# Shaping a minibinder against a Thoeris anti-defense 2-like domain-containing protein

Target sequence: MNYDDAMIALTAGMLMTRASMSGDFIAMDVSKSGIISGVPLVIYKKGMFAGEYIATEEDKTATDWAVFTVAQD

Starting binder sequence: QNLHRNRRILSVSYLRYDKDSPPLIIVRVEDGNYQATVIYQFEGDKLIVMALAGIDFKGKFDDKEFMKEVFREAFRVYKRN

The predicted pose of the binder on its target:
């Protein structure tokens, strides 16, 4: 999916990734809420909170955005 | 009358990046048309991280009985693996 569709999916609580992120994921994490206008985008690296996610131009033009999925038990 | 009628756990996933890292337990949940993801990490039997992804699930955190169910399922999956 494209960047705009990925942003919509993040508002619904989906964790989003790209091939270049090597198992990292982006979340719209309400537990990290700012004071103004909403919930920050954050990146988790190797399962650890790694800070605010700021999209690059490559990210914004990418079409390989996908839901981060893990096999269910 | 049941306040949890449309609330359910969609999936519980176990993710370990390596043997020396705490695993993630990733829980997808829904409430009617709204969905969210709850993320837990444990160290031994102690919860060390909880996070919630998704703005559409706003206000559902104060549903104590549902959140207890979510935690119980997450911990069960953690202990099974």
């Amino acid at each position: 999916m494209n960047y705009d569709d990925a942003m919509i999916a993040l508002t619904a609580g989906m964790l989003m990734t790209r091939a270049s992120m090597s198992g990292d994921f982006i979340a719209m994490d309400v537990s990290k809420s700012g004071i103004i206008s909403g919930v920050p985008l954050v990146i988790y690296k190797k399962g650890m909170f790694a800070g605010e996610y700021i999209a690059t131009e490559e990210d914004k033009t990418a079409t390989d955005w996908a839901v981060f999925t893990v096999a269910q038990d | 009358q049941n306040l949890h009628r449309n609330r359910r756990i969609l999936s519980v996933s176990y993710l370990r990046y390596d043997k020396d890292s705490p695993p993630l337990i990733i829980v997808r949940v829904e409430d009617g048309n709204y969905q969210a993801t709850v993320i837990y990490q444990f160290e031994g039997d102690k919860l060390i991280v909880m996070a919630l992804a998704g703005i559409d699930f706003k206000g559902k955190f104060d549903d104590k009985e549902f959140m207890k169910e979510v935690f119980r399922e997450a911990f069960r999956v953690y202990k099974r693996n």

Every structure and outcome here is a computer prediction, unconfirmed by experiment.

## The loop after the first strand

Does S21T make this binder stickier to the target?

Result: Yes, it is predicted to be stickier. The binder's Ser21 has no lasting partner, whereas Thr21 rests against the target's Met48, plausibly because its extra methyl suits that greasy side chain. S21T is kept, giving the best design so far, on which candidates are built and judged until one beats it.

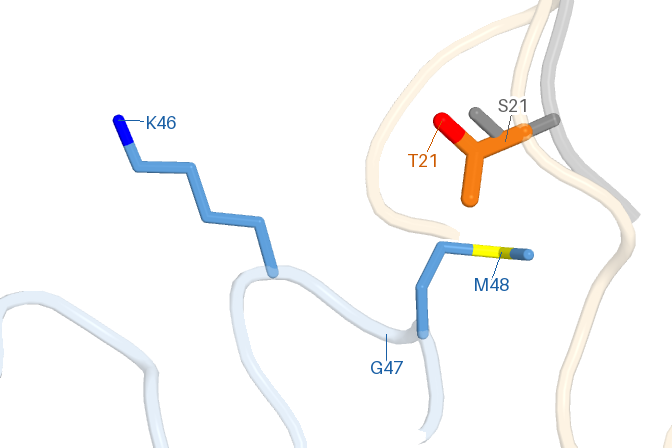
S21T near the target's Lys46, Gly47 and Met48, with the old side chain gray, the new one orange and target residues blue. Here and below, any dashes link polar atoms that lie close in one sampled model; the text follows the consensus of the predictions, so the two can differ.

## The fourth strand and the neighbouring sheet

How would A51L change the interaction with the target?

Result: The prediction suggests little change. On the binder's fourth strand, Ala51 only grazes the target's Asp29, Ser31 and Tyr44. Leucine settles against Asp29 and Tyr44, but the binder's Leu52 loses a backbone hydrogen bond to Asp29, perhaps cancelling the gain.

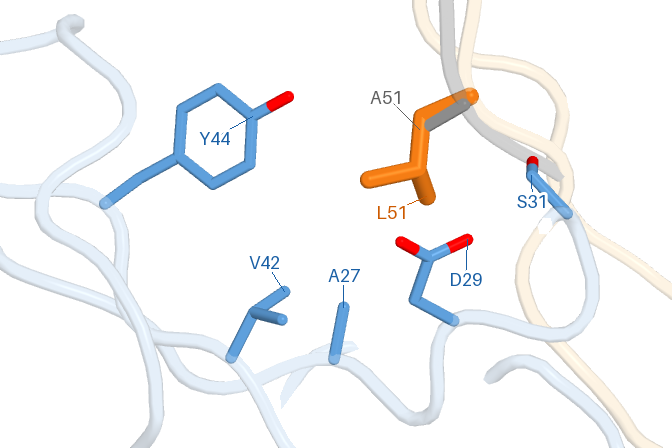
A51L beside the target's Asp29, Ser31 and Tyr44.

Would a candidate with S13L, I26Y and A51K bind better or worse?

Result: Far worse; predicted binding drops steeply. Beforehand, the binder's Ser13 and Ile26, on the first two strands, meet the target's Val70 and Leu15 respectively. All three replacements are larger and may crowd the interface, but the candidate cannot be placed reliably, so its contacts are unknown.

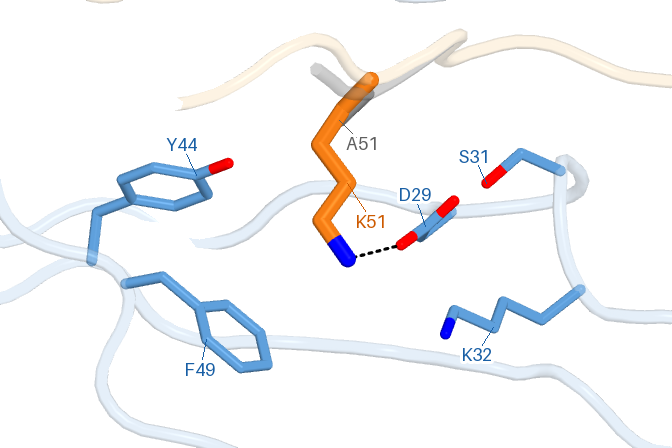
A51K with the target's Asp29, Lys32 and Tyr44.

What is the binding outcome of A51E?

Result: Essentially unchanged predicted binding. Unlike alanine, glutamate forms a salt bridge with the target's Lys32 and a hydrogen bond with its Tyr44. It also puts negative charge beside the target's Asp29, which again loses its bond to the binder's Leu52. Attraction and repulsion may roughly balance.

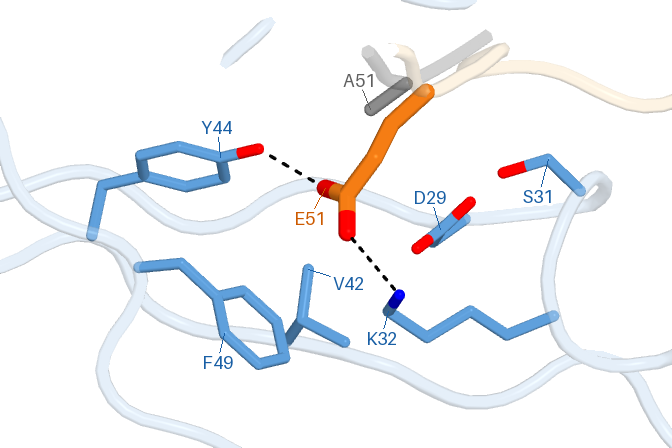
A51E among the target's Asp29, Lys32 and Tyr44.

Can you tell whether R28L with Q35I binds more tightly or more loosely?

Result: Neither; it is expected to bind about as well. On the binder's second strand, replacing Arg28 removes a hydrogen bond to the target's Gly13 backbone and contact with its Met14. Ile35, on the third strand, picks up Met14, so one contact may substitute for another.

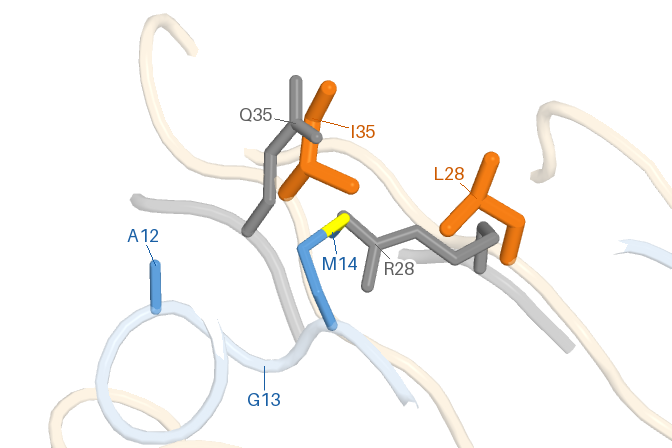
R28L and Q35I by the target's Ala12, Gly13 and Met14.

Do Y17F, L52Y and G54A together make the binder stickier?

Result: No, it is modelled as less sticky. Without its hydroxyl, binder loop residue 17 loses a hydrogen bond to the target's Gly23 backbone and its packing with Gly23 and Gly47, retaining only Lys46. The binder's Tyr52 leans on the target's Ser31 instead of Val30, while Ala54 preserves the backbone bond to the target's Met28. The hydroxyl is a reasonable suspect, though it is not tested alone.

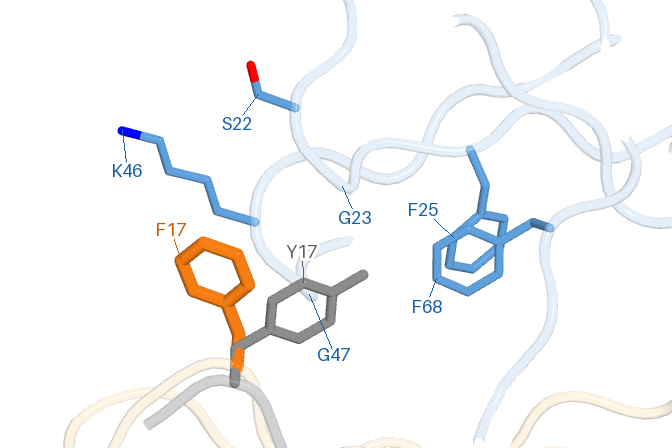
Y17F near the target's Gly23, Lys46 and Gly47.

How would V49Y affect the interaction?

Result: It likely wouldn't change it, by this prediction. On the binder's fourth strand, Val49 merely brushes the target's Tyr44. Tyrosine hydrogen-bonds to the target's Lys32 and Tyr44 and reaches its Phe49. Losses elsewhere may offset this: the binder's Ile39 leaves the target's Phe25, and the Leu52 backbone gives up its bond to the target's Asp29.

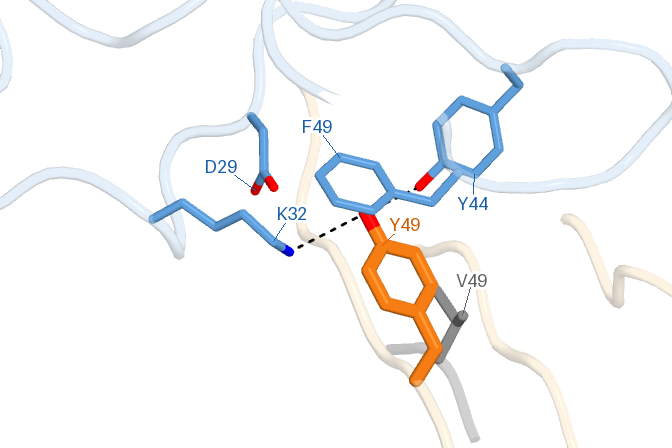
V49Y with the target's Lys32, Tyr44 and Phe49.

Suppose we order S13A, Q35T and A51L together: should we expect better or worse binding?

Result: Better; computed binding improves, and all three mutations are carried forward. The binder's Ala13 keeps serine's contact with the target's Val70. Thr35 hydrogen-bonds to the target's Ala12 backbone, which glutamine only skims, and Leu51 lies against the target's Phe25, Asp29 and Tyr44. Since A51L alone makes little difference, the gain probably needs at least one of its companions.

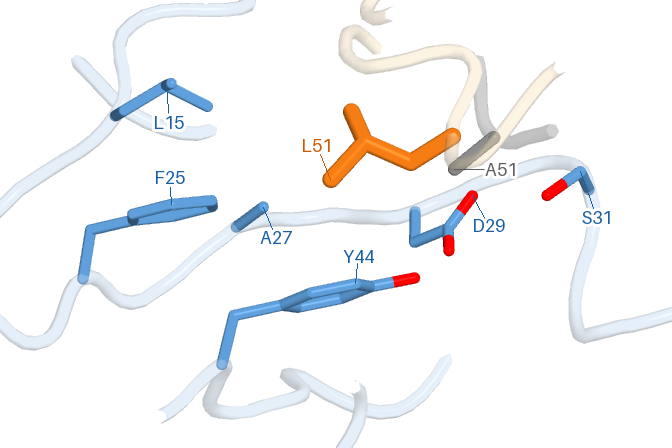
A51L among the target's Phe25, Asp29 and Tyr44.

## The helices

How would you characterise the outcome of R80T?

Result: Impaired binding is predicted. In this design, neither arginine nor threonine at this position on the binder's second helix holds a steady contact with the target, so the contacts leave the drop unexplained.

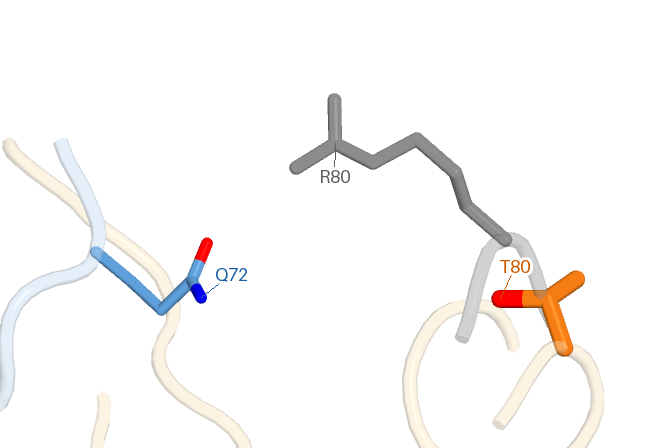
R80T with the target's Gln72.

Would anyone care to say whether E30Q with I55E binds more tightly or more loosely?

Result: More loosely, the prediction says. Binder position 30, on the second strand, has no regular partner either way. On the first helix, Ile55 nestles against the target's Thr11 and Met28. Glutamate keeps the packing and backbone bond with Thr11 but loses Met28, suggesting that a charge suits this nonpolar patch poorly.

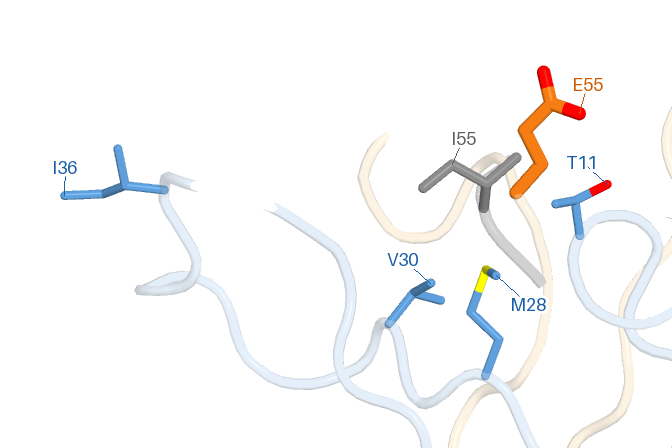
I55E beside the target's Thr11, Met28 and Val30.

## The sheet and its adjoining loops

Do L15M, L51N and G54D make the binder stickier?

Result: No, it is predicted to be far less sticky. On the binder's first strand, Met15 retains leucine's contacts with the target's Phe68 and Val70. Asn51 trades packing against the target's aromatic rings for hydrogen bonds to its Tyr44 and Met28 backbone. Asp54 loses glycine's backbone bond to Met28, and the binder's Tyr17 loses its bond to the target's Gly23. The loop at 54 may lack room for aspartate, though the blame could be shared.

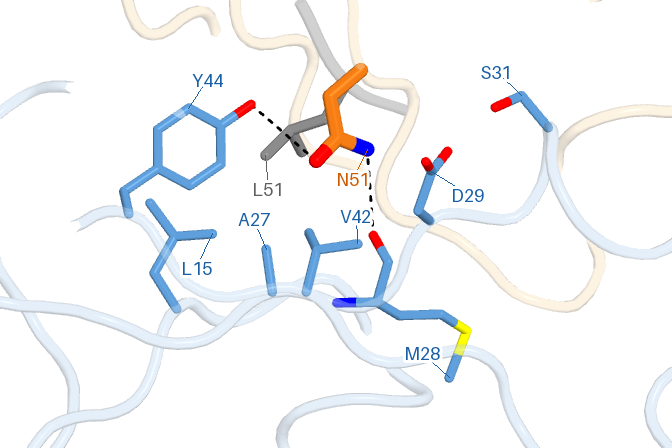
L51N near the target's Met28, Asp29 and Tyr44.

What would A53Y do to the interaction?

Result: It would greatly weaken it, as modelled. On the binder's fourth strand, Ala53 sits against the target's Gly13. Tyrosine instead reaches the target's Ala27, Met28, Asp29, Val42 and Tyr44. Yet the binder's Tyr17 loses its bond to the target's Gly23, and Leu51 comes off the target's Asp29. The ring may act as a wedge, making local contacts while spoiling the wider fit.

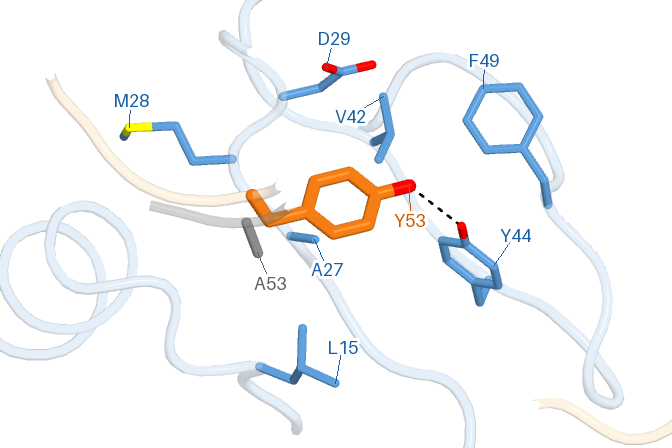
A53Y among the target's Ala27, Met28, Val42 and Tyr44.

If we order A36G with V49N, does it bind better or worse than the best design so far?

Result: Better; predicted binding improves, and both mutations are kept. Binder position 36, on the third strand, only skims the target's Ala12 and Gly13 either way. Asn49 hydrogen-bonds to the target's Tyr44, where valine has no stable contact. The binder's Arg28, Ile39 and Ile55 also gain contacts with the target's Ala12, Tyr44 and Val30 respectively. This suggests closer seating, which neither mutation can claim alone.

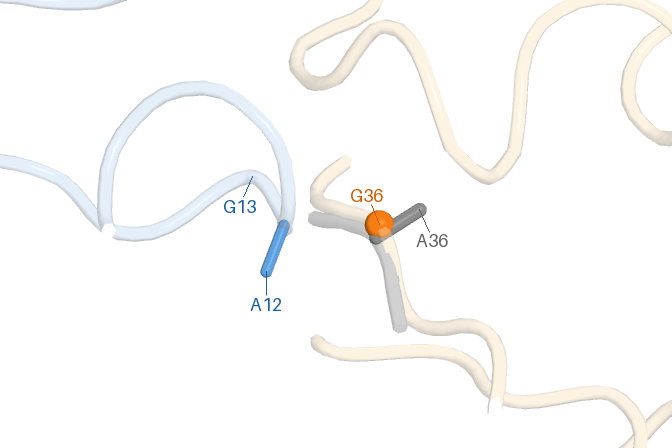
A36G facing the target's Ala12 and Gly13.

What binding outcome follows from T35V with G54I?

Result: Severely impaired predicted binding. The binder's Val35 resembles threonine in shape but lacks its hydroxyl, and the bond to the target's Ala12 disappears. Ile54 loses the backbone bond to the target's Met28, as aspartate does. Since alanine preserves that bond, larger side chains may be what disrupts it.

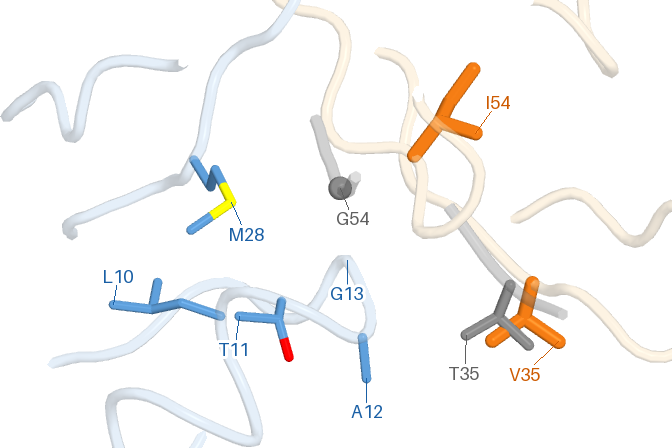
T35V and G54I near the target's Thr11, Ala12 and Met28.

Could you say whether G36I with R80N binds more tightly or more loosely?

Result: Much more loosely, according to the prediction, and no trustworthy arrangement of the complex emerges. In the best design so far, Gly36 lies near the target's Ala12 and Gly13, and Arg80 now forms a salt bridge with the target's Asp73. Isoleucine may crowd the first site, while neutral asparagine cannot supply the charge at the second.

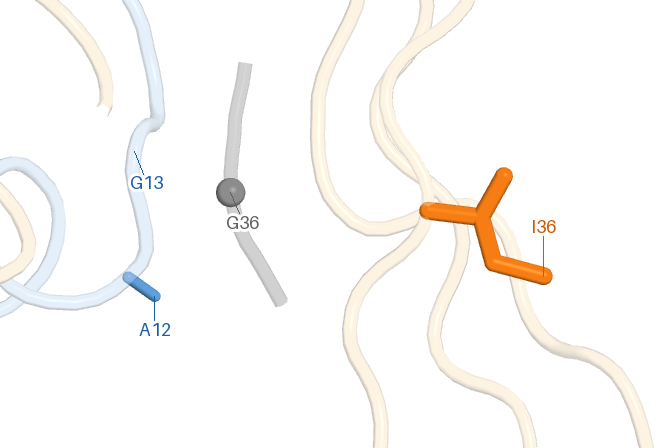
G36I laid onto the earlier design's pose, beside the target's Ala12 and Gly13.

Is the binder stickier with V12L, L51D and A53G?

Result: No, it is computed to be much less sticky. On the binder's first strand, Leu12 keeps the backbone bond to the target's Asp73, while Gly53, like alanine, makes only glancing contact. Asp51 pairs with the target's Lys32 but loses its Phe49 and sits beside the like-charged Asp29. The binder's Tyr17 also leaves the target's Gly23 and Gly47. Glutamate at 51 is tolerated in an earlier design, so charge alone is an unlikely explanation.

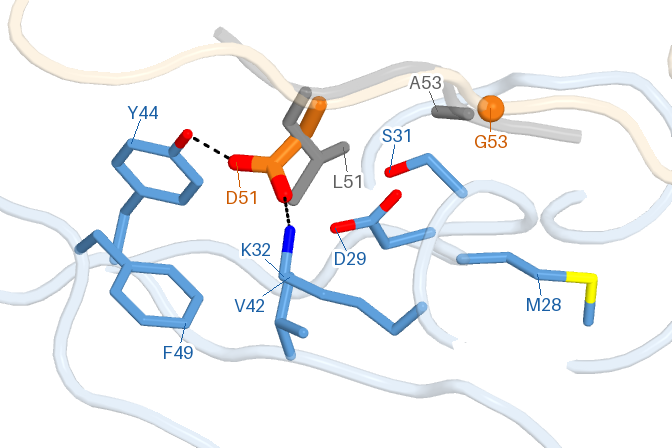
L51D and A53G with the target's Met28, Asp29, Lys32 and Tyr44.

How would P22T, L24D and L51A change the interaction?

Result: They are predicted to weaken it greatly. On the binder's second strand, Leu24 covers the target's Phe25, Tyr44 and Gly47; aspartate retains only Gly47. Ala51 gives up leucine's packing with the target's Asp29, Tyr44 and Phe49. In the binder's loop, Thr22 finds no partner, Thr21 leaves the target's Met48, and Tyr17 loses its hydrogen bond. Stripping nonpolar cover from the target's aromatic rings probably contributes.

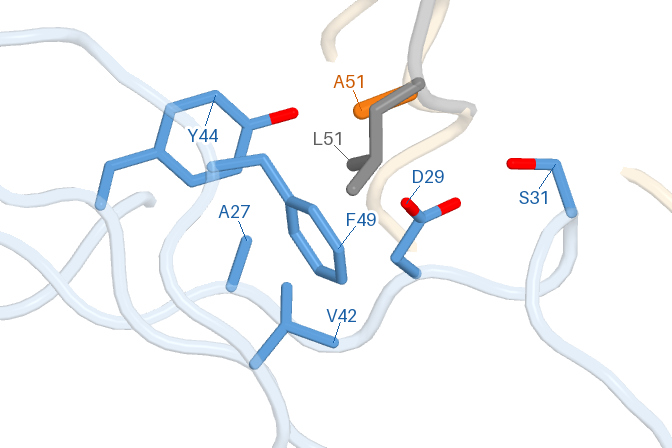
L51A beside the target's Asp29, Tyr44 and Phe49.

## The whole interface

The best design overall carries S13A, S21T, Q35T, A36G, V49N and A51L, and is predicted to bind far better than the start.

Its sequence: QNLHRNRRILSVAYLRYDKDTPPLIIVRVEDGNYTGTVIYQFEGDKLINMLLAGIDFKGKFDDKEFMKEVFREAFRVYKRN

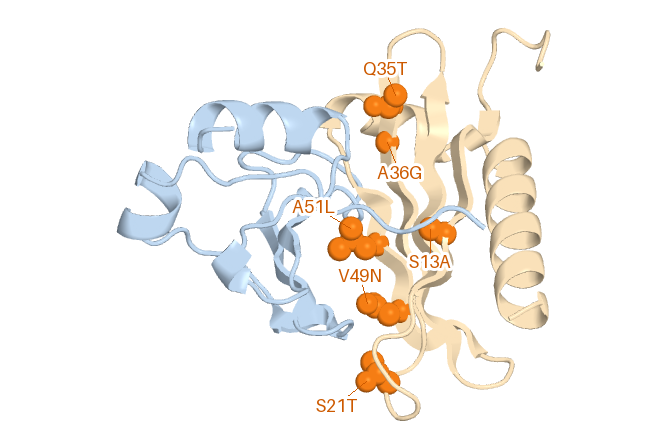
The final complex, with the target pale blue, the binder pale orange and side chains that differ from the start as orange spheres.

So what does this target want? The predictions favor backbone pairing from the binder's Leu52, Gly54, Ile55 and Asp56 to the target's Val30, Met28 and Thr11. They favor nonpolar side chains at binder positions 24, 39 and 51 over the target's Phe25, Tyr44 and Phe49, and at 55 against its Met28. Well-placed polar groups complete the fit: the binder's Tyr17, Thr35 and Asn49 bond to the target's Gly23, Ala12 and Tyr44 respectively. Single mutations support threonine at binder position 21 and arginine at 80, which finally meet the target's Met48 and Asp73.

The predictions disfavor bulk at binder position 53. With less certainty, because those mutations come in groups, they also disfavor bulk at 36 and 54, acidic residues at 24 and 55, and removing the hydroxyl at 17 or 35.